Substitutions in a nanobody against a pyridoxamine 5'-phosphate oxidase domain protein

A tryptophan, bordered by aliphatic side chains and tyrosines, marks the binding site on a pyridoxamine 5'-phosphate oxidase N-terminal domain-containing protein from the Terrabacteria group. The binder is a nanobody. Every structure and every shift in binding here is computed, with nothing measured.

Target sequence: MVAIDTSTDFGKRLLERLHDEEIVWLVTVNRHGVPQPSPVWFHWEQDEVLIFSQPNAPKVRNIATNPAVALHLNSSPHGDDIAILTGTAEVADDAPKVDQVDAFVRKYERGLRSLGMAPEEMAASYSATIRVTIEHVRGW

Starting nanobody: QVQLVESGGGLVQAGGSLRLSCAASGSGLDPFAEGWYRQAPGKQRELVAAIILKLRIEYADSVKGRFTLSRDNAKNTVYLQMNSLKPEDTAVYYCNVVGEGNYWGQGTQVTVSS

Computed backbone of the complex, before any changes:
């Protein structure tokens, strides 16, 4: 388990960003060895990231073949706020679905409302829960 | 492979309404942007409306309040409801889906008579 070091300004800010920011970039590797970055919704909790995906999405295929992944947030245009997390991804049958993660539903309430989508509808469509166990964190 | 099937275009009098549909099918479809562009004769293709990252819907200024983009997730279909149509809305309308690749429909003609 990798704990974020809240004794540093970077660590304190990173926790805030993981709770508040709506988009993280998930980088998976396809069967040809080519990196595939995707912007995704995410839920951070206790050195894990949950990502809810359609079961037939490329990112699900990619992690089935190669579970090594990277996550990064957007930097500022001038290179401030750099945050990179690396770890191992799996499709977790024992992980909660969208509508069972209250914090996720609250975080994306505006997005769900804009799409006219109830949490239960998202859970049905985005039924593959990707769990990323974070092993390393770096940035500034 | 991704297939986009557009429908709903046609001829309508000014002030009327049309509903465009774009049904997407195929493996590997996981879009982060999907919506509609249009192109009038002699003009460049321009954005009409798009769902971005499942978070917000972007509209061209010229259609705000008149056009509504929506999605049926079960059918993987995007709809463009066009109300209060004007002659300047006359164009070929193209469905666009961006994810693993950048996919375009064949286009459907919308003609608004004065």
């Amino acid at each position: 388990m990798v704990a974020i070091d809240t004794s540093t300004d970077f660590g304190k800010r990173l926790l805030e960003r993981l709770h508040d920011e709506e988009i993280v970039w998930l980088v998976t590797v396809n069967r040809h060895g080519v990196p595939q970055p995707s912007p995704v919704w995410f839920h951070w909790e206790q050195d894990e990231v949950l990502i809810f995906s359609q079961p037939n999405a490329p990112k699900v295929r990619n992690i089935a073949t190669n579970p090594a992944v990277a996550l990064h947030l957007n930097s500022s245009p001038h290179g401030d706020d750099i945050a990179i997390l690396t770890g191992t991804a799996e499709v977790a049958d024992d992980a909660p679905k969208v509508d069972q993660v209250d914090a996720f539903v609250r975080k994306y309430e505006r997005g769900l409302r804009s799409l006219g989508m109830a949490p239960e509808e998202m859970a049905a469509s985005y039924s593959a829960t990707i769990r990323v166990t974070i092993e390393h964190v770096r940035g500034w | 492979q991704v297939q986009l099937v557009e429908s709903g275009g046609g001829l309508v009098q000014a002030g009327g309404s049309l509903r465009l549909s774009c049904a997407a099918s195929g493996s590997g479809l996981d879009p982060f942007a999907e919506g509609w562009y249009r192109q009038a004769p002699g003009k460049q293709r321009e954005l009409v409306a798009a769902i971005i990252l499942k978070l917000r819907i972007e509209y061209a200024d010229s259609v705000k309040g008149r056009f509504t983009l929506s999605r049926d997730n079960a059918k993987n279909t995007v709809y463009l409801q066009m109300n209060s149509l004007k002659p300047e809305d006359t164009a070929v309308y193209y469905c666009n889906v961006v994810g693993e690749g950048n996919y375009w429909g064949q286009g459907t003609q919308v003609t608004v008579s004065s």

Numbering runs sequentially along each chain, not by an antibody scheme. The tryptophan is the target's Trp41, and the binder's CDR2 lies against it. Substitutions are always in the binder. Each design is built on and compared with the current lead, initially the starting nanobody, and is carried forward only where stated.

1. Leu53→His + Lys54→Leu. In CDR2, Leu53 rests on the target's Ile23 and Pro39 and makes a backbone hydrogen bond to Trp41, while Lys54 lies against Trp41, Leu115 and Tyr126. With these substitutions, predicted affinity holds about steady. The pose shifts: Leu54 takes over the old contacts of Leu53, hydrogen bond included, and His53 only grazes the target's Leu115 and Tyr126. Refilling that hydrophobic spot may offset contacts lost elsewhere in CDR2.

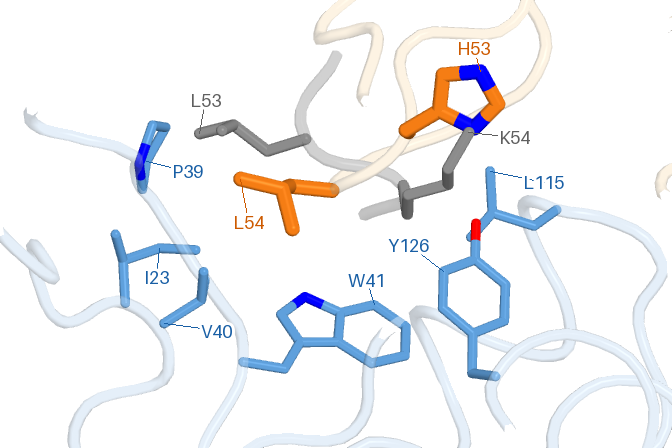
Leu53→His + Lys54→Leu near the target's Ile23, Pro39, Trp41 and Tyr126, with old side chains gray, new ones orange and target residues blue. Only one of the repeated predictions is pictured each time, with dashes for its possible hydrogen bonds; the discussion ignores those that don't recur across predictions.

2. Leu55→Lys + Glu100→Met. Leu55 of CDR2 touches the target's Glu22, Ile23, Trp41 and Tyr108, and Glu100 of CDR3 touches its Pro58. This form is predicted to grip far less tightly. No reliable pose emerges. A charge in the largely nonpolar surroundings of position 55 could be costly, but either substitution may be responsible.

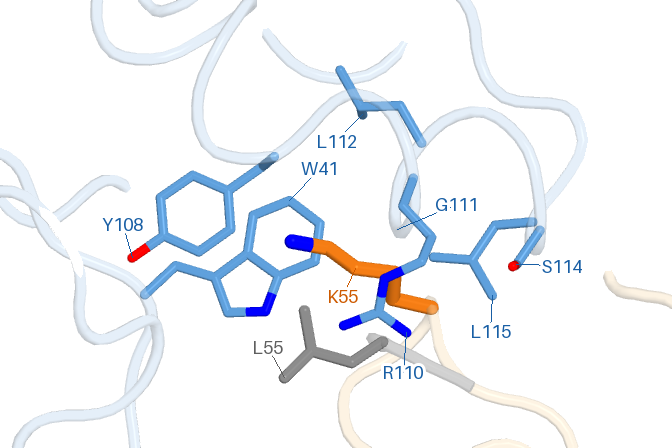
Leu55→Lys, laid onto the earlier pose, near the target's Trp41, Tyr108 and Leu115.

3. Leu53→Met + Glu100→Asp. Leu53 covers the target's Ile23 and Pro39, and Glu100 meets its Pro58. Computed binding improves, and this becomes the current lead. Met53 keeps the leucine's contacts and also reaches the target's Val40, while Asp100 stays on Pro58. An unbranched, flexible chain may fit the strand better, though the two effects cannot be separated.

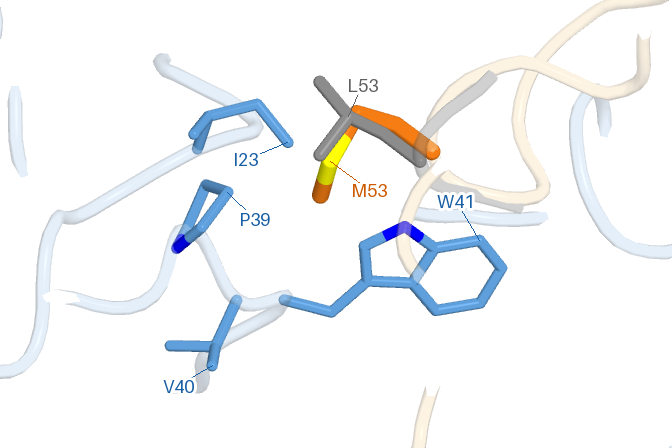
Leu53→Met beside the target's Ile23, Pro39, Val40 and Trp41.

4. Phe32→Tyr + Lys54→Arg. Phe32 of CDR1 sits on the target's Pro39, and Lys54 spans its Trp41, Leu115 and Tyr126. Through this pair, predicted affinity falls. Both new residues keep the same partners, so the contacts do not explain the loss.

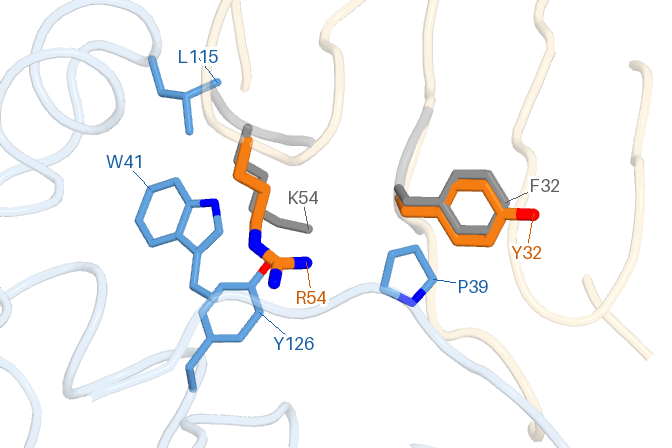
Phe32→Tyr + Lys54→Arg with the target's Pro39, Trp41, Leu115 and Tyr126.

5. Met53→Val + Leu55→Ile. Met53 reaches the target's Ile23, Pro39 and Val40. Leu55 touches its Glu22, Ile23, Trp41 and Tyr108, with a backbone hydrogen bond to Ser114. The resulting form has a weaker modelled grip. Val53 falls short of Val40, and Ile55 loses Tyr108 and Ser114. Side chains that branch next to the backbone probably fill these spaces less well.

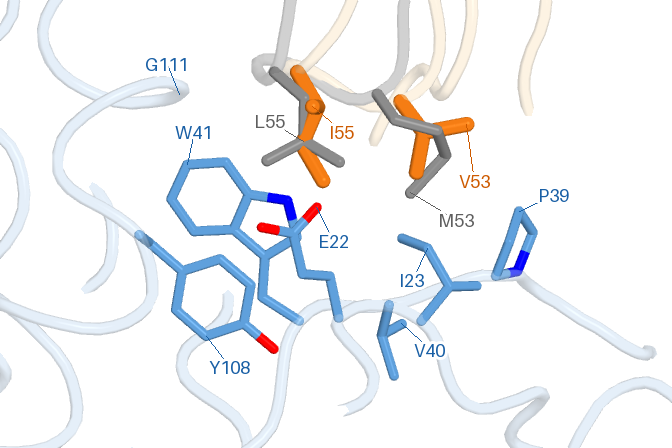
Met53→Val + Leu55→Ile near the target's Ile23, Pro39, Val40, Trp41 and Tyr108.

6. Phe32→Ile. The phenyl ring lies against the target's Pro39. Here computed binding suffers. Ile32 still touches the proline, so the likely difference is shape: a flat aromatic face suits a proline ring in a way a branched chain may not.

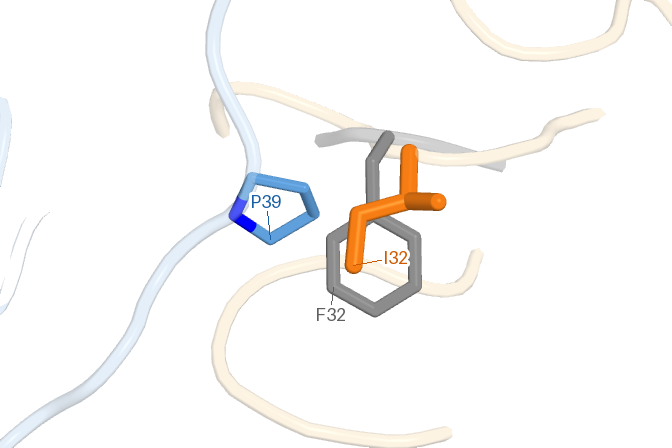
Phe32→Ile beside the target's Pro39.

7. Leu29→Phe. Leu29 of CDR1 only brushes the target's Gln54. With this substitution, predicted affinity is essentially unchanged. Phe29 skims the target's Gln54 and Pro58, apparently too lightly to matter.

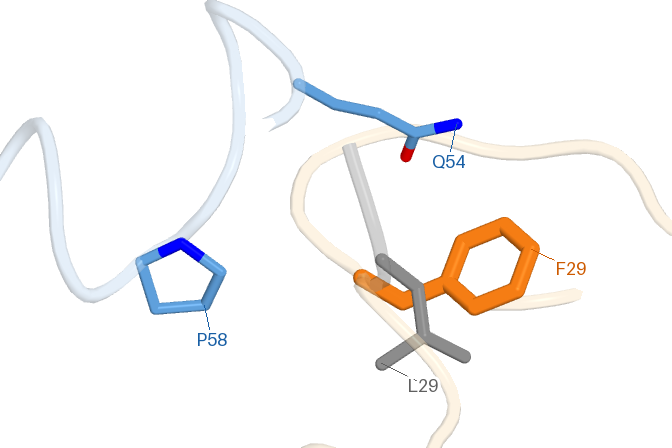
Leu29→Phe near the target's Gln54 and Pro58.

8. Asp30→His + Ile51→Leu. Asp30 of CDR1 forms a salt bridge with the target's Lys59, and Ile51 of CDR2 leans on its Leu115. This form is expected to grip much more weakly. It cannot be placed on the target with confidence. Histidine lacks the negative charge the salt bridge needs, a plausible cause, though Leu51 may contribute.

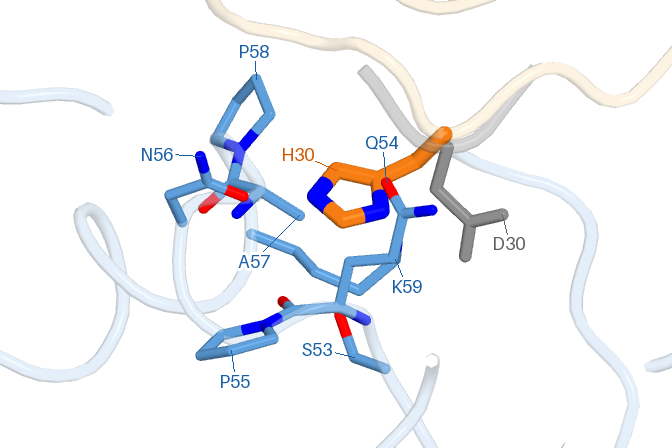
Asp30→His, laid onto the earlier pose, near the target's Ala57, Pro58 and Lys59.

9. Met53→Leu + Lys54→Phe. Met53 touches the target's Ile23, Pro39 and Val40, and Lys54 its Trp41, Leu115 and Tyr126. Modelled binding is about the same. Leu53 gives up Val40, while Phe54 keeps the lysine's partners. Position 54 seems not to need a charge, and a gain there could be masking a loss at 53.

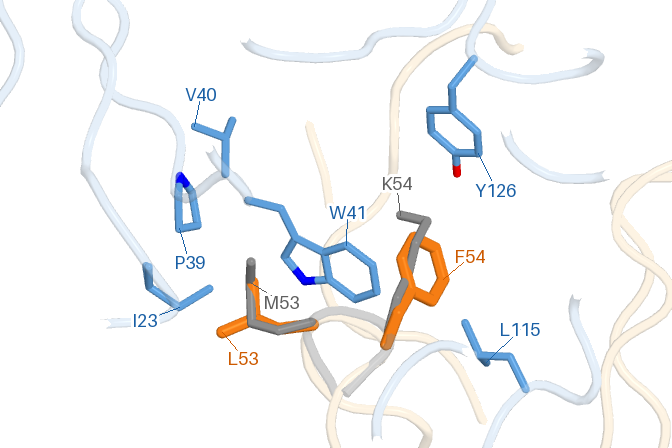
Met53→Leu + Lys54→Phe with the target's Pro39, Val40, Trp41, Leu115 and Tyr126.

10. Leu29→Phe + Lys54→Met. Leu29 grazes the target's Gln54, and Lys54 runs along its Trp41, Leu115 and Tyr126. Through these substitutions, predicted affinity rises, giving a new current lead. Phe29 remains peripheral, while Met54 keeps the lysine's partners and adds the target's Met117. Since Phe29 alone is neutral in design 7, the gain probably comes from methionine, which offers long reach without bringing a charge into a hydrophobic patch.

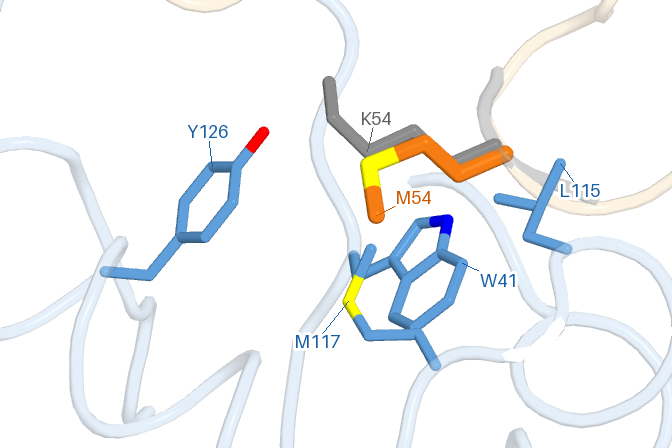
Lys54→Met among the target's Trp41, Leu115, Met117 and Tyr126.

11. Ile51→Leu + Leu55→Gly. Ile51 meets the target's Leu115, and Leu55 its Glu22, Ile23, Trp41 and Tyr108. This form is predicted to hold less tightly. Leu51 keeps its partner, but Gly55 makes only a backbone hydrogen bond to the target's Ser114, and the binder's Ile57 comes away from Leu115. The space left by the missing side chain is the likeliest cost.

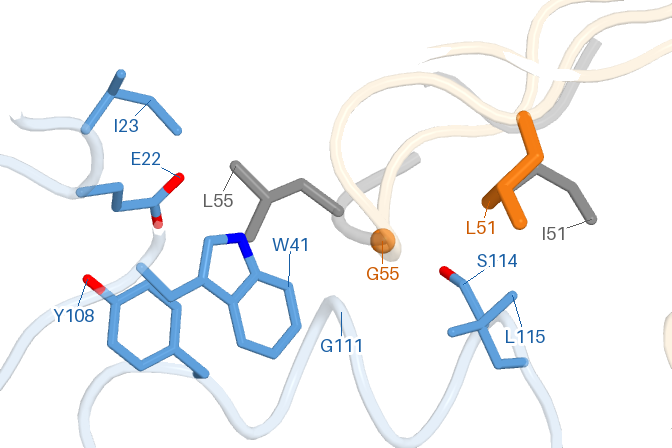
Ile51→Leu + Leu55→Gly near the target's Ile23, Trp41, Tyr108, Ser114 and Leu115.

12. Ile51→Trp + Met54→Gln. Both old residues touch the target's Leu115, and Met54 also meets Trp41, Met117 and Tyr126. Computed binding suffers badly. No dependable pose is found. The bulky indole may crowd the interface, or the amide may suit the nonpolar patch poorly.

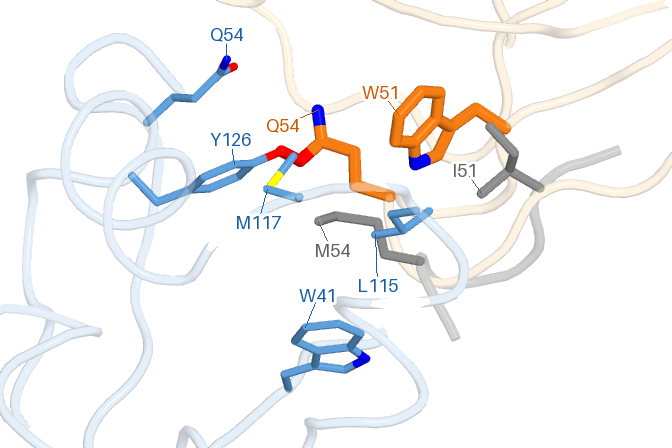
Ile51→Trp + Met54→Gln near the target's Trp41, Leu115, Met117 and Tyr126.

13. Met54→Leu. The methionine spans the target's Trp41, Leu115, Met117 and Tyr126. With this substitution, predicted affinity drops sharply. Leu54 loses Met117 and Tyr126, although Leu55 gains a backbone hydrogen bond to the target's Ser114. Hydrophobicity without reach seems insufficient in this pose. Design 1 tolerates Leu54, but there the shifted pose puts it in a different spot.

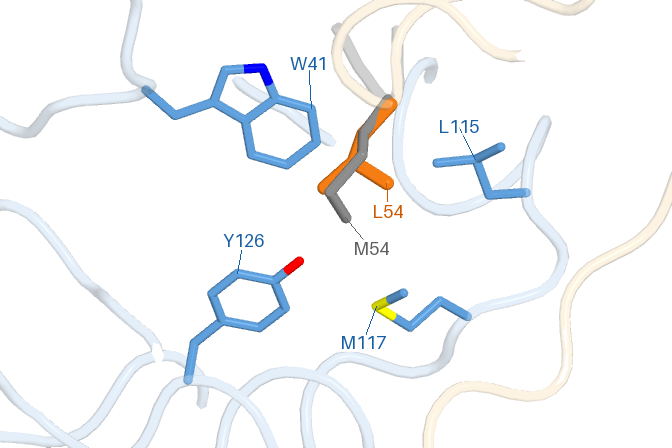
Met54→Leu with the target's Trp41, Leu115, Met117 and Tyr126.

14. Phe32→Ile + Ile57→Arg. Phe32 covers the target's Pro39, and Ile57 of CDR2 touches its Leu115. The modelled grip of this form is far weaker. Its placement is uncertain. Ile32 is already unfavorable in design 6, and a charged arginine beside Leu115 may compound the loss.

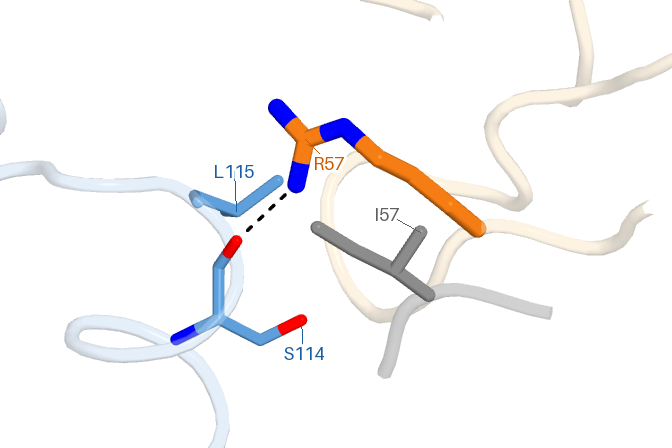
Ile57→Arg near the target's Ser114 and Leu115.

15. Leu55→Tyr. The leucine nestles against the target's Glu22, Ile23, Trp41 and Tyr108. Computed binding declines. Tyr55 keeps Glu22 and Trp41, hydrogen bonds to Glu22 and, through its backbone, to Ser114, and meets Arg110 and Gly111. However, it leaves Ile23 and Tyr108, and the new polar contacts apparently do not repay that nonpolar fit.

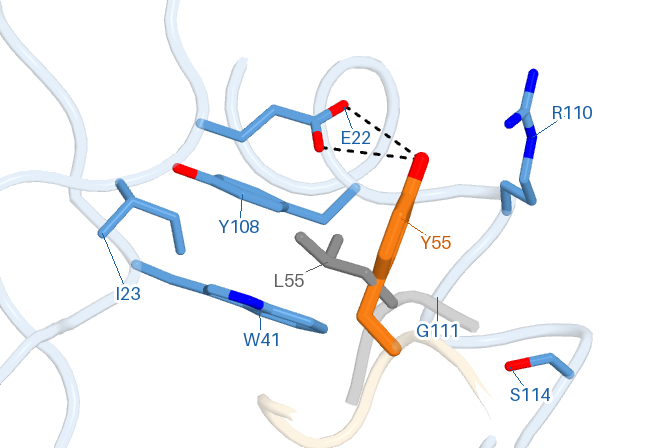
Leu55→Tyr among the target's Glu22, Ile23, Trp41, Tyr108, Arg110 and Ser114.

16. Phe29→Tyr. Phe29 lightly touches the target's Gln54 and Pro58. Through this substitution, predicted affinity rises, and the design becomes the current lead. Tyr29 just brushes the target's Gln54 and Ala57, and Leu55 gains the backbone hydrogen bond to Ser114. Weaker designs have that bond too, so the contacts leave the gain largely unexplained. A hydroxyl may simply suit this polar edge.

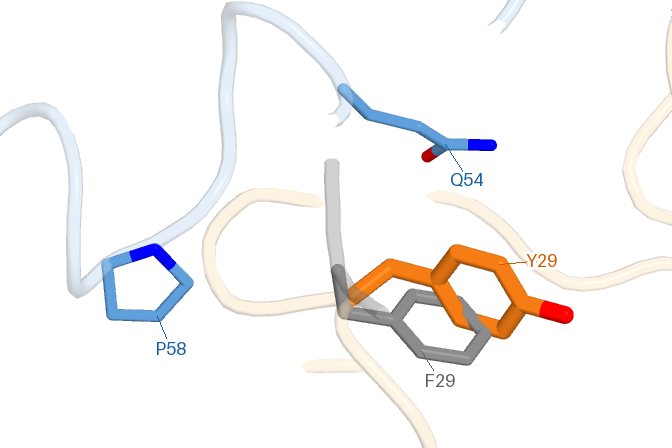
Phe29→Tyr near the target's Gln54 and Pro58.

17. Gly28→Tyr + Ile57→Asp. Gly28 of CDR1 skims the target's Asn56, Pro58 and Arg61, and the binder's Ile57 rests on Leu115. This form is expected to grip less tightly. Tyr28 grazes only the target's Gln54, and Asp57 leaves Leu115, scarcely reaching Ser114. Tyr29 settles onto the target's Gln54, Asn56 and Ala57, but Asp30 loses Ala57 and Pro58, and Met54 loses Met117. Either the rearranged CDR1 contacts or the lost hydrophobic ones could be the cause.

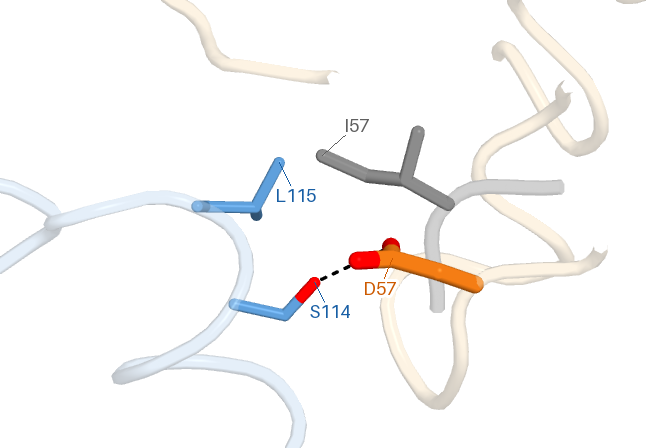
Ile57→Asp near the target's Ser114 and Leu115.

The best overall is design 16, carrying Leu29→Tyr + Leu53→Met + Lys54→Met + Glu100→Asp. It is predicted to bind far better than the starting nanobody, with moderate confidence in the modelled interface.

Final nanobody: QVQLVESGGGLVQAGGSLRLSCAASGSGYDPFAEGWYRQAPGKQRELVAAIIMMLRIEYADSVKGRFTLSRDNAKNTVYLQMNSLKPEDTAVYYCNVVGDGNYWGQGTQVTVSS

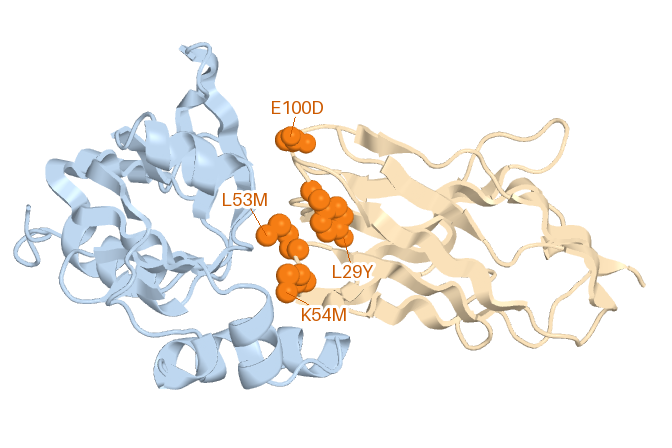
The final complex, with the target pale blue, the binder pale orange and side chains that differ from the start as orange spheres.

For this target, the predictions favor a hydrophobic CDR2 fitted around Trp41. Binder position 53 does well as methionine, reaching Ile23, Pro39 and Val40 while its backbone bonds to Trp41. Position 54 does best with a long, uncharged chain extending to Met117 and Tyr126, and position 55 with leucine against Ile23 and Tyr108. Isoleucines at 51 and 57 cover the target's Leu115. Outside CDR2, the favored binder has Phe32 on Pro39, Asp30 paired with Lys59, Asp100 by Pro58 and Tyr29 at the rim.

The predictions argue against leucine at 54 in this pose, tyrosine at 55 and isoleucine at 32. On the less certain evidence of paired substitutions, they also discourage short or beta-branched residues at 53 and 55, charges at 55 or 57, a bulky ring at 51 and loss of the acid at 30.